Side-chain swaps in a minibinder against the hydrolase TatD

The target, hydrolase TatD from a Candidatus Collierbacteria bacterium: MGEQRELLRKQCELALEHDLPVIVHTRNSLKKALEVLDGLKKMPRGQFHCFSHDEAGVKEVLSRGFCVSFCGNIAWSKRVARLVPLVPIERLLLETDSPFMLPGKRNEPSNVTITAQMIADLQGLSLKVVEEQTIKNAKALFKL

The starting binder, 64 residues long: MSIVEFLSRRYGLTPDETEALRRLVERLREINSELASAIDLDGWVYFEINPAEYAARLRRRRAQ

Co-folded model of the target and the binder:
């Protein structure tokens, strides 16, 4: 438990050293991850990928400046789907917004086009607006 | 080939840039190896920094 917190701290400190964003994947450990992030000298920029927590969790990650992405989980869970409108379009990312995927490290087979359309419907926006804005968000986050 | 060699060739990195990438990848591997061994205890899935993004930024700085 303490070892895992220290390893997260080391990775975030490395990201800050190189001015790189972090990609955070949490299932049951959002509070613990936030405690580590809050203890850093500076809040790193990044995203919470495939977000699955709750409304309070959305507020917590947004208040710290993170972007949020959703994946195929919005098709499986009405609870998670209800979180989508809570993320301002300026903080939203799609799974393919990382411009550089390593071989063997591909995203889950979420069918990004279908997921993007579901997000657009939940946001009350056209697919084009969602795609254009999320590209802008990714460029800002990754400094492209 | 190694990930450092692959990315260095893909983005046309100089020797100094390749060394910078190598140091990052080595640090990431050390940290990720320890994190991966601990992940099932806490329900944490994964934390990552993407070395391909770093390699691309190194090249872009030279381009303008």
């Amino acid at each position: 438990m303490g070892e895992q917190r220290e390893l997260l701290r080391k990775q975030c400190e490395l990201a800050l050293e190189h001015d790189l964003p972090v990609i955070v994947h949490t299932r049951n450990s959002l509070k613990k991850a936030l405690e580590v992030l809050d203890g850093l000298k500076k809040m790193p920029r990044g995203q919470f990928h495939c977000f699955s927590h709750d409304e309070a969790g959305v507020k917590e990650v947004l208040s710290r400046g993170f972007c949020v992405s959703f994946c195929g989980n919005i098709a499986w869970s009405k609870r998670v789907a209800r979180l989508v409108p809570l993320v301002p379009i300026e903080r939203l990312l799609l799974e393919t917004d990382s411009p550089f995927m390593l071989p063997g490290k591909r995203n889950e087979p979420s069918n990004v086009t279908i997921t993007a359309q579901m997000i657009a419907d939940l946001q009350g926006l056209s697919l084009k607006v969602v795609e254009e804005q999320t590209i802008k968000n990714a460029k800002a986050l990754f400094k492209l | 080939m190694s990930i450092v060699e692959f990315l260095s060739r893909r983005y046309g990195l100089t020797p100094d840039e390749t060394e910078a990438l190598r140091r990052l990848v080595e640090r990431l591997r050390e940290i990720n190896s320890e994190l991966a061994s601990a992940i099932d205890l806490d329900g944490w899935v994964y934390f990552e920094i993407n070395p391909a993004e770093y390699a691309a930024r190194l090249r872009r700085r030279r381009a303008q």

The binder's second helix lies along a target helix bearing Leu7, Gln11 and Leu14. Its short strand pairs with the target's Ile23 and His25, and its third helix meets the target's Leu20, Phe100 and Phe142. All structures and binding outcomes here come from prediction, not experiment. Each round makes swaps in the parent, the best binder so far.

Round 1 makes Asp42Gln, Asn50Ile and Tyr54Leu, and predicted affinity is lower. The variant cannot be placed reliably, so only the old contacts offer clues. Gln lacks the charge for Asp42's salt bridge with the target's Lys32, and Leu replaces a ring that rested on the target's His18 and Leu20. Either loss could matter, whereas Asn50 only grazed the target.

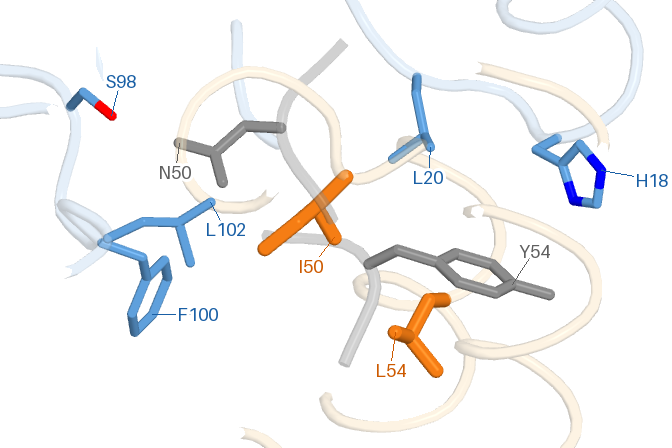
Asn50Ile and Tyr54Leu, overlaid on the parent's pose near the target's His18, Leu20 and Phe100, with old side chains gray, new ones orange and target residues blue. Here and below, any dashes link polar atoms that lie close in one sampled model; the text follows the consensus of the predictions, so the two can differ.

With Ile31Met, Asp42Tyr and Trp44Leu, round 2 scores below the parent. Again no dependable pose emerges. The swaps remove the same salt bridge, alter the side chain lying on the target's Lys10 and Gln11, and shrink one that spanned the target's Gln4, Leu8 and Ala33. Their effects cannot be separated.

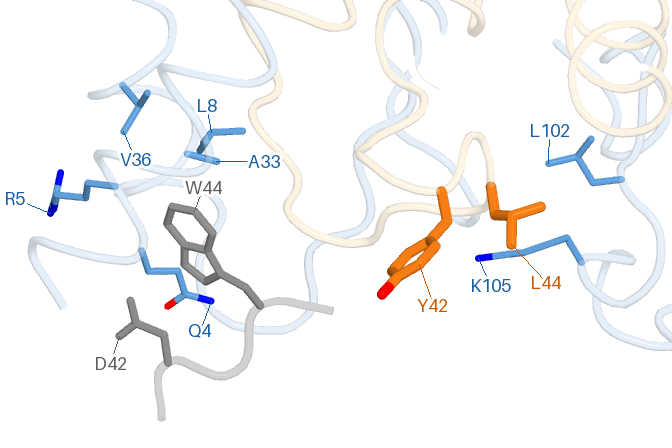
Trp44Leu and Asp42Tyr, overlaid on the parent's pose near the target's Gln4, Leu8 and Ala33.

Round 3 combines Arg27Glu, Glu34Arg and Ala56Arg, and predicted affinity is much higher. In the second helix, Glu27 and Arg34 keep their predecessors' contacts with the target's Leu14 and Leu7, although Arg34 sits near the like charge of the target's Lys10. In the third, the longer Arg56 retains the target's Phe100 and also reaches its Leu144. That reach may help, but the contacts hardly explain so large a gain. All three swaps carry forward.

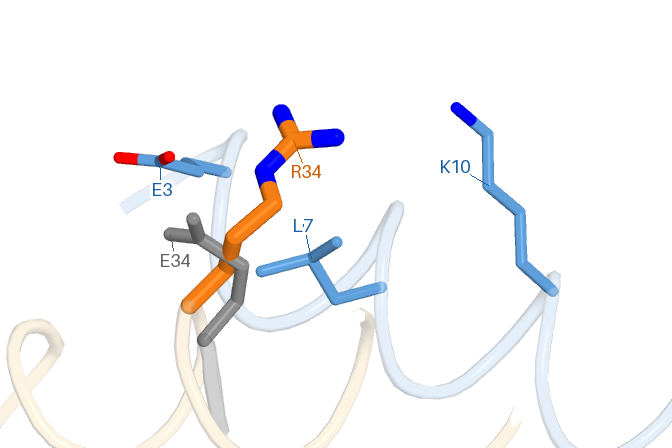
Glu34Arg beside the target's Glu3, Leu7 and Lys10.

Val45Gln and Ala52Gln follow in round 4, and the variant underperforms badly in silico. In the parent, strand residue Val45 nestles among the target's Leu8, Ser29, Lys32 and Ala33. Gln45 gives up Ser29 and Lys32 there and picks up Thr26. Gln52 leaves the target's Phe100 and only brushes its Pro99. Both sites plausibly prefer compact nonpolar groups to a long amide.

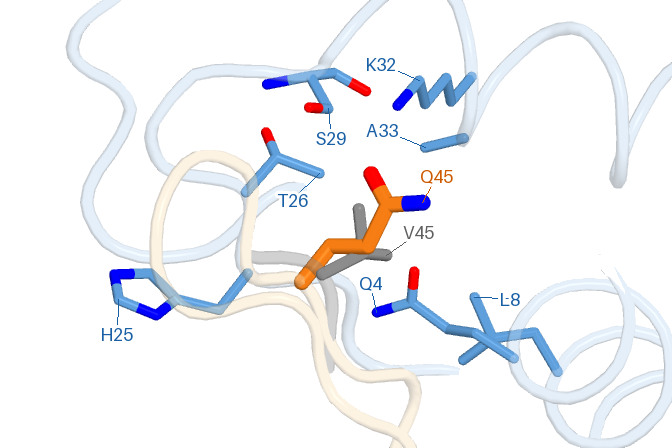
Val45Gln among the target's Leu8, Thr26, Ser29, Lys32 and Ala33.

Round 5 introduces Ala38Leu and Asn50Tyr, and the design scores above the parent. Both are loop positions. Leu38 extends a contact with the target's Gln4 to its Glu3. Tyr50 trades a hydrogen bond to the backbone of the target's Phe100 for packing on the target's Ile23, Ser98, Pro99 and Phe142. Covering more of this largely nonpolar patch is a likely benefit, though Leu38 may contribute too. This becomes the parent.

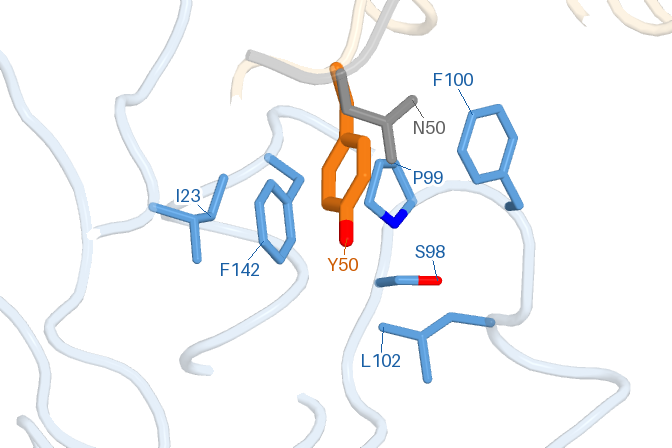
Asn50Tyr beside the target's Ile23, Ser98, Pro99, Phe100 and Phe142.

In round 6, Leu35Arg and Phe47Val leave predicted affinity far lower. Leu35, in the second helix, lay on the target's Gln4, Leu7 and Leu8, but Arg finds no lasting partner. Phe47 projected from the strand into a hydrophobic pocket that includes the target's Leu8, Cys12, Val22, Val24, Ala33, Val36 and Leu37. Val keeps the backbone hydrogen bond to the target's Gln11 but loses most of the pocket, probably leaving it underfilled.

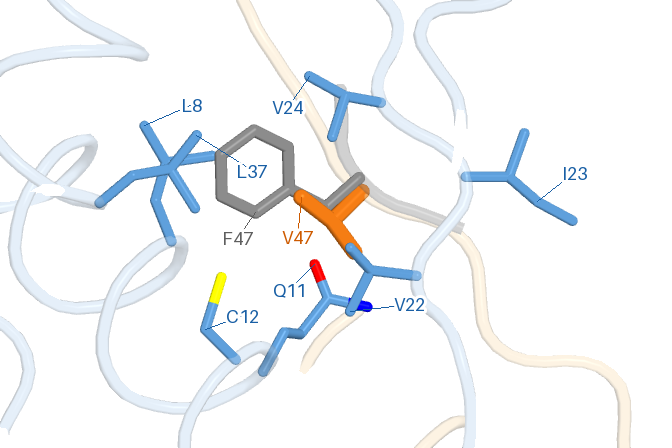
Phe47Val among the target's Leu8, Cys12, Val22, Val24 and Leu37.

Round 7 tries Leu35Lys with Ile39Asn and scores far below the parent, with no trustworthy pose. A charge again replaces the leucine facing the target's Leu7 and Leu8, a poor chemical match. Loop residue Ile39 had no consistent target contact, so any effect of its swap may act through the binder's own fold.

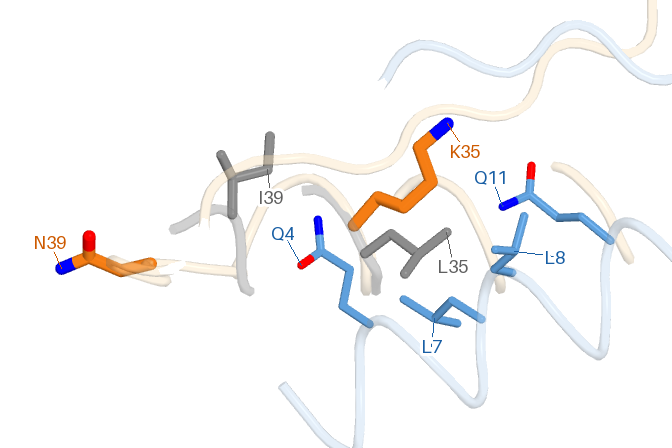
Leu35Lys and Ile39Asn with the target's Gln4, Leu7, Leu8 and Gln11.

Leu7Val and Arg34Lys, in round 8, underperform sharply in silico and leave the pose uncertain. The binder's Leu7, in its first helix, touched the target's Phe100, which Val may be too short to reach. Arg34 forms a salt bridge with the target's Glu3 in this parent, but Lys retains the positive charge. The contacts do not readily explain the size of the drop.

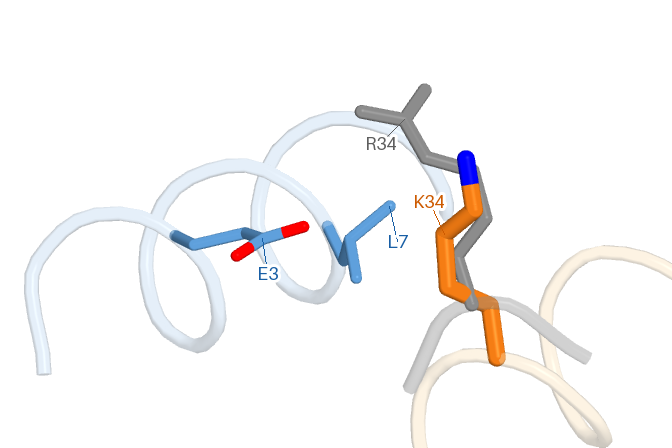
Arg34Lys beside the target's Glu3 and Leu7.

Round 9 brings Phe6Asp and Tyr50Glu, and predicted affinity is lower. Phe6, in the first helix, only skimmed the target's Phe100, and Asp makes no stable contact. Glu50 touches the target's Ile23 and Phe100 but loses its Ser98, Pro99 and Phe142. A carboxylate probably suits that patch less well than an aromatic ring.

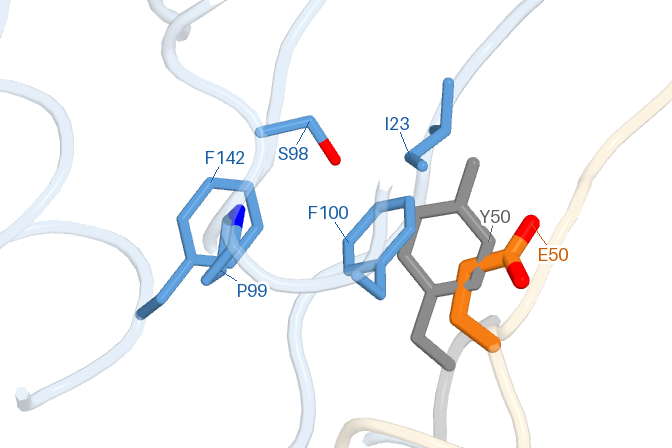
Tyr50Glu beside the target's Ile23, Pro99, Phe100 and Phe142.

The round 10 variant, with Leu28Met, Leu35Phe and Asp42Gly, scores well below the parent. Its placement is unresolved. Leu28 rested on the target's Leu14, and Met is more flexible. Phe35 is hydrophobic but may be too bulky against the target's Leu7 and Leu8. Gly could loosen the loop where Asp42 made a backbone hydrogen bond to the target's Asn28.

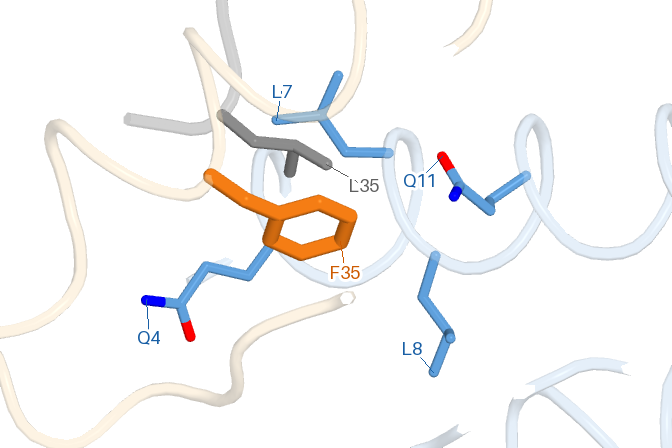
Leu35Phe against the target's Gln4, Leu7, Leu8 and Gln11.

For round 11 the swaps are Ile31Thr and Ala52Leu, and predicted affinity is much lower. No convincing pose is found. Thr offers less nonpolar surface where Ile31 covered the target's Leu7, Lys10 and Gln11. Leu52 may crowd the target's Phe100. Since Gln also fared poorly there, size may be the constraint, though neither was tested alone.

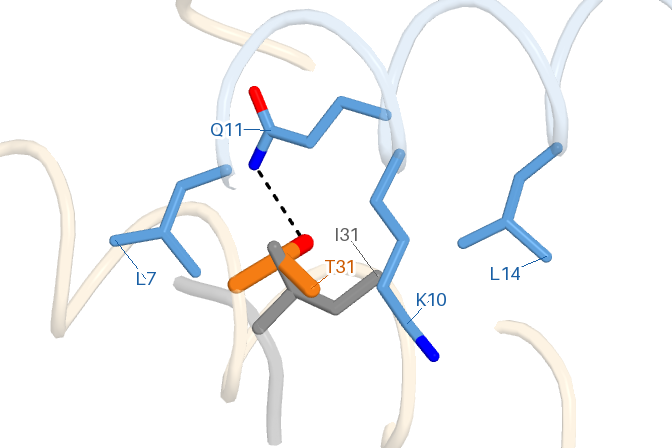
Ile31Thr beside the target's Leu7, Lys10, Gln11 and Leu14.

Round 12 joins Arg34Val, Tyr46Gln and Arg57Phe, and the result underperforms heavily in silico, without a settled pose. Val cannot form Arg34's salt bridge with the target's Glu3. Gln removes a strand ring lying on the target's His25, and Phe cannot replace the third helix's hydrogen bond from Arg57 to the backbone of the target's His18. Which change matters most is unclear.

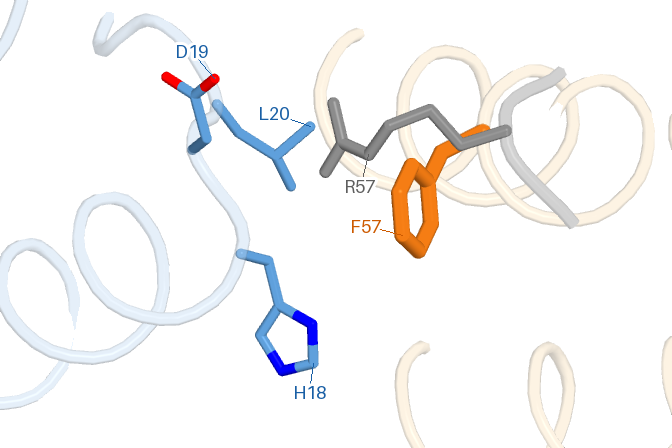
Arg57Phe, overlaid on the parent's pose near the target's His18, Asp19 and Leu20.

Leu24Glu, Glu27Arg and Phe47Asp make up round 13, which scores far below the parent. The complex is not reliably modelled. Glu replaces a leucine touching the target's His18, and Arg27 restores the starting residue beside the target's Leu14. The strongest suspect is Asp47, since burying a charge in the pocket around the target's Val22 and Val24 should be costly.

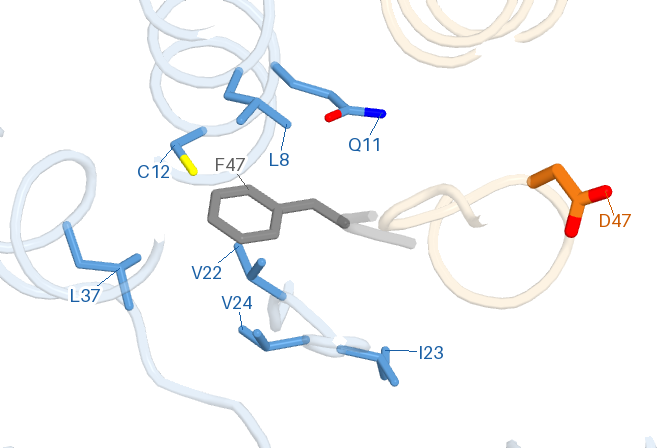
Phe47Asp, overlaid on the parent's pose among the target's Leu8, Val22, Val24 and Leu37.

Round 14 makes Trp44Asp and Glu53Ala, and the design outperforms the parent in silico. Trp44 by now lay along the target's His25, Thr26 and Arg27. Asp keeps the backbone pairing with Arg27 and adds a hydrogen bond to the target's Asn28, a reasonable fit for this polar loop. In the third helix, Glu53 had a salt bridge with the target's Arg45 but sat near its negatively charged Asp19. Ala sheds both and settles on the target's Phe100 and Phe142. Both swaps are kept.

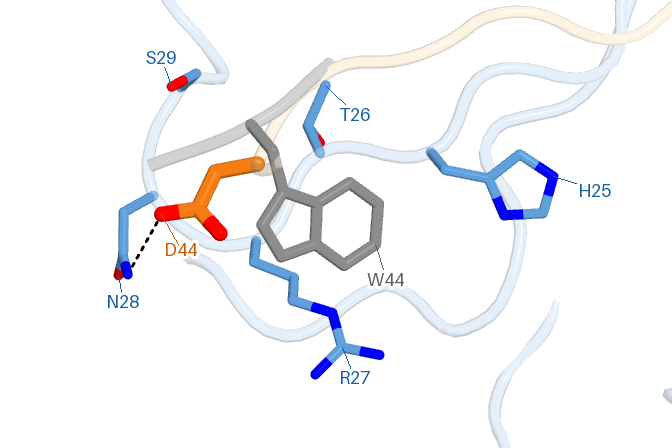
Trp44Asp along the target's His25, Thr26, Arg27, Asn28 and Ser29.

In round 15, Asp44Phe and Ala53Tyr give a lower predicted affinity. Phe44 regains the target's His25 but forfeits the hydrogen bond to its Asn28, and the binder's Asp42 loses hydrogen bonds to the target's Gln4 and Ser29. Tyr53 leaves the target's Phe100 and spreads onto its Ser98, Pro99 and Leu144. The added aromatic surface apparently fails to compensate for those losses.

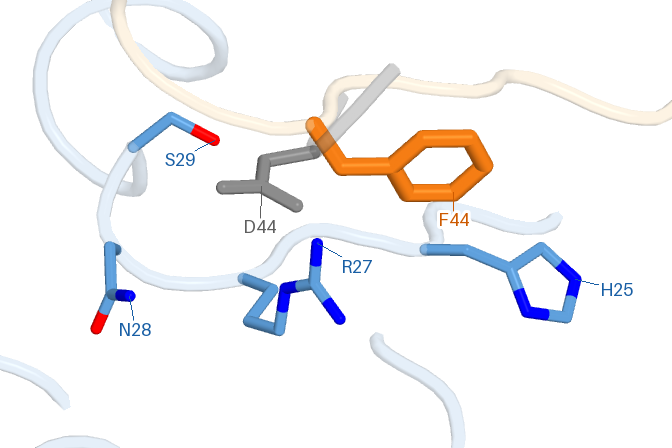
Asp44Phe beside the target's His25, Arg27, Asn28 and Ser29.

Val45Lys and Ile49Trp, in round 16, score far below the parent, and the pose is indeterminate. Lys45 brings a long, positive side chain next to the target's Lys32. Just past the strand, Trp may overfill the space Ile49 occupied between the target's Gln11, Ala15 and Leu20.

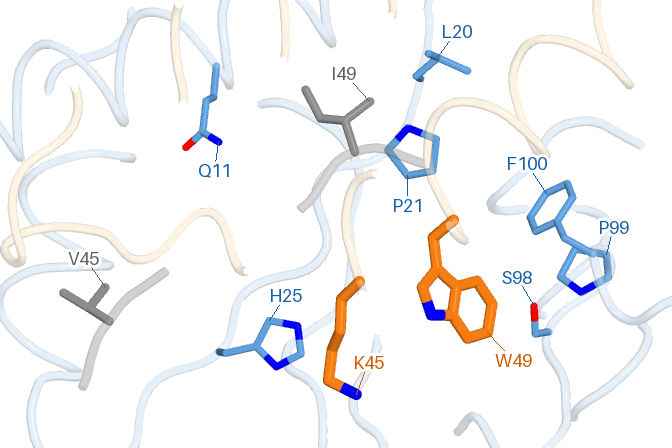
Ile49Trp and Val45Lys, overlaid on the parent's pose with the target's Gln11, Leu20 and His25.

Round 17 pairs Glu27Asp with Tyr46Phe, and predicted affinity is essentially unchanged. Asp27 still touches the target's Leu14, and Phe46 preserves both the packing and the backbone pairing with the target's His25. The tyrosine hydroxyl seems dispensable. The parent stays.

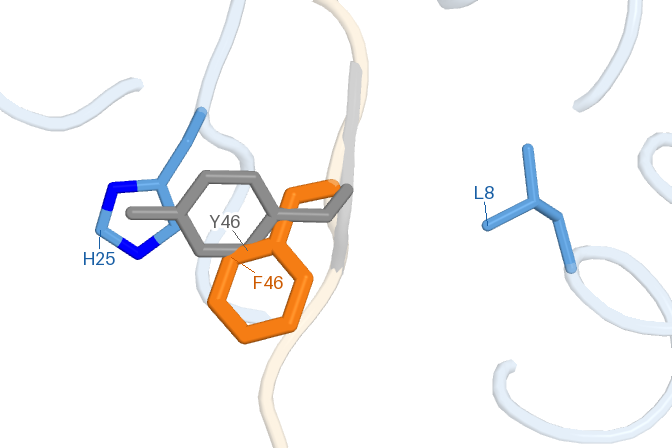
Tyr46Phe with the target's Leu8 and His25.

With Tyr46Arg and Arg57Asn, round 18 scores about level with the parent. Arg46 holds the same contacts with the target's His25, suggesting that a ring is optional. Asn57 loses a salt bridge with the target's Asp19 but also ends a like-charge encounter with its Arg45, and these may offset each other. Neither swap is adopted.

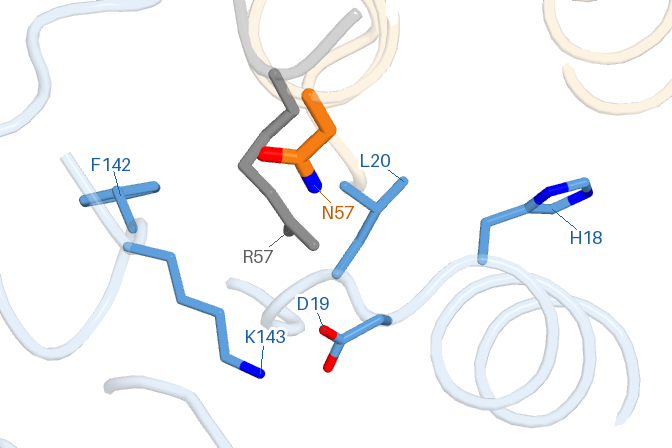
Arg57Asn near the target's His18, Asp19, Leu20 and Lys143.

The best design comes from round 14 and carries Arg27Glu, Glu34Arg, Ala38Leu, Trp44Asp, Asn50Tyr, Glu53Ala and Ala56Arg. Its predicted affinity is much higher than that of the start, and its interface is modelled with confidence.

The final binder: MSIVEFLSRRYGLTPDETEALRRLVEELREINSRLASLIDLDGDVYFEIYPAAYARRLRRRRAQ

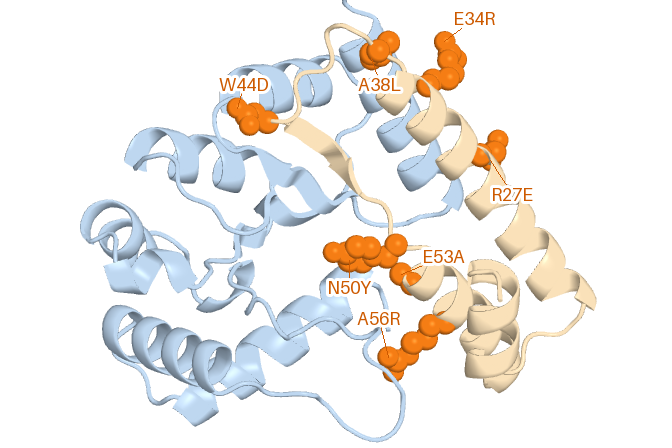
The final complex, with the target pale blue, the binder pale orange and side chains that differ from the start as orange spheres.

The predictions favor a binder strand paired with the target's Ile23 and His25, with a large hydrophobic Phe47 filling the neighbouring pocket, flanked by aliphatic Val45 and Ile49. Along the target's helix they favor Ile31 and Leu35 on the binder, accompanied by Arg34 and Leu38. Around the target's Phe100 and Phe142 they favor an aromatic residue at binder position 50, small ones at 52 and 53, and the reach of Arg56. The target's loop from Arg27 to Ser29 appears to suit the binder's polar Asp42 and Asp44, while binder position 46 accepts Tyr, Phe or Arg.

The predictions disfavor charge at binder positions 35, 47 and 50, a smaller side chain at 47, long polar ones at 45, and extra bulk at 35, 49 and 52. Every swap was made alongside others, so these preferences are inferences, best supported where a position was varied repeatedly.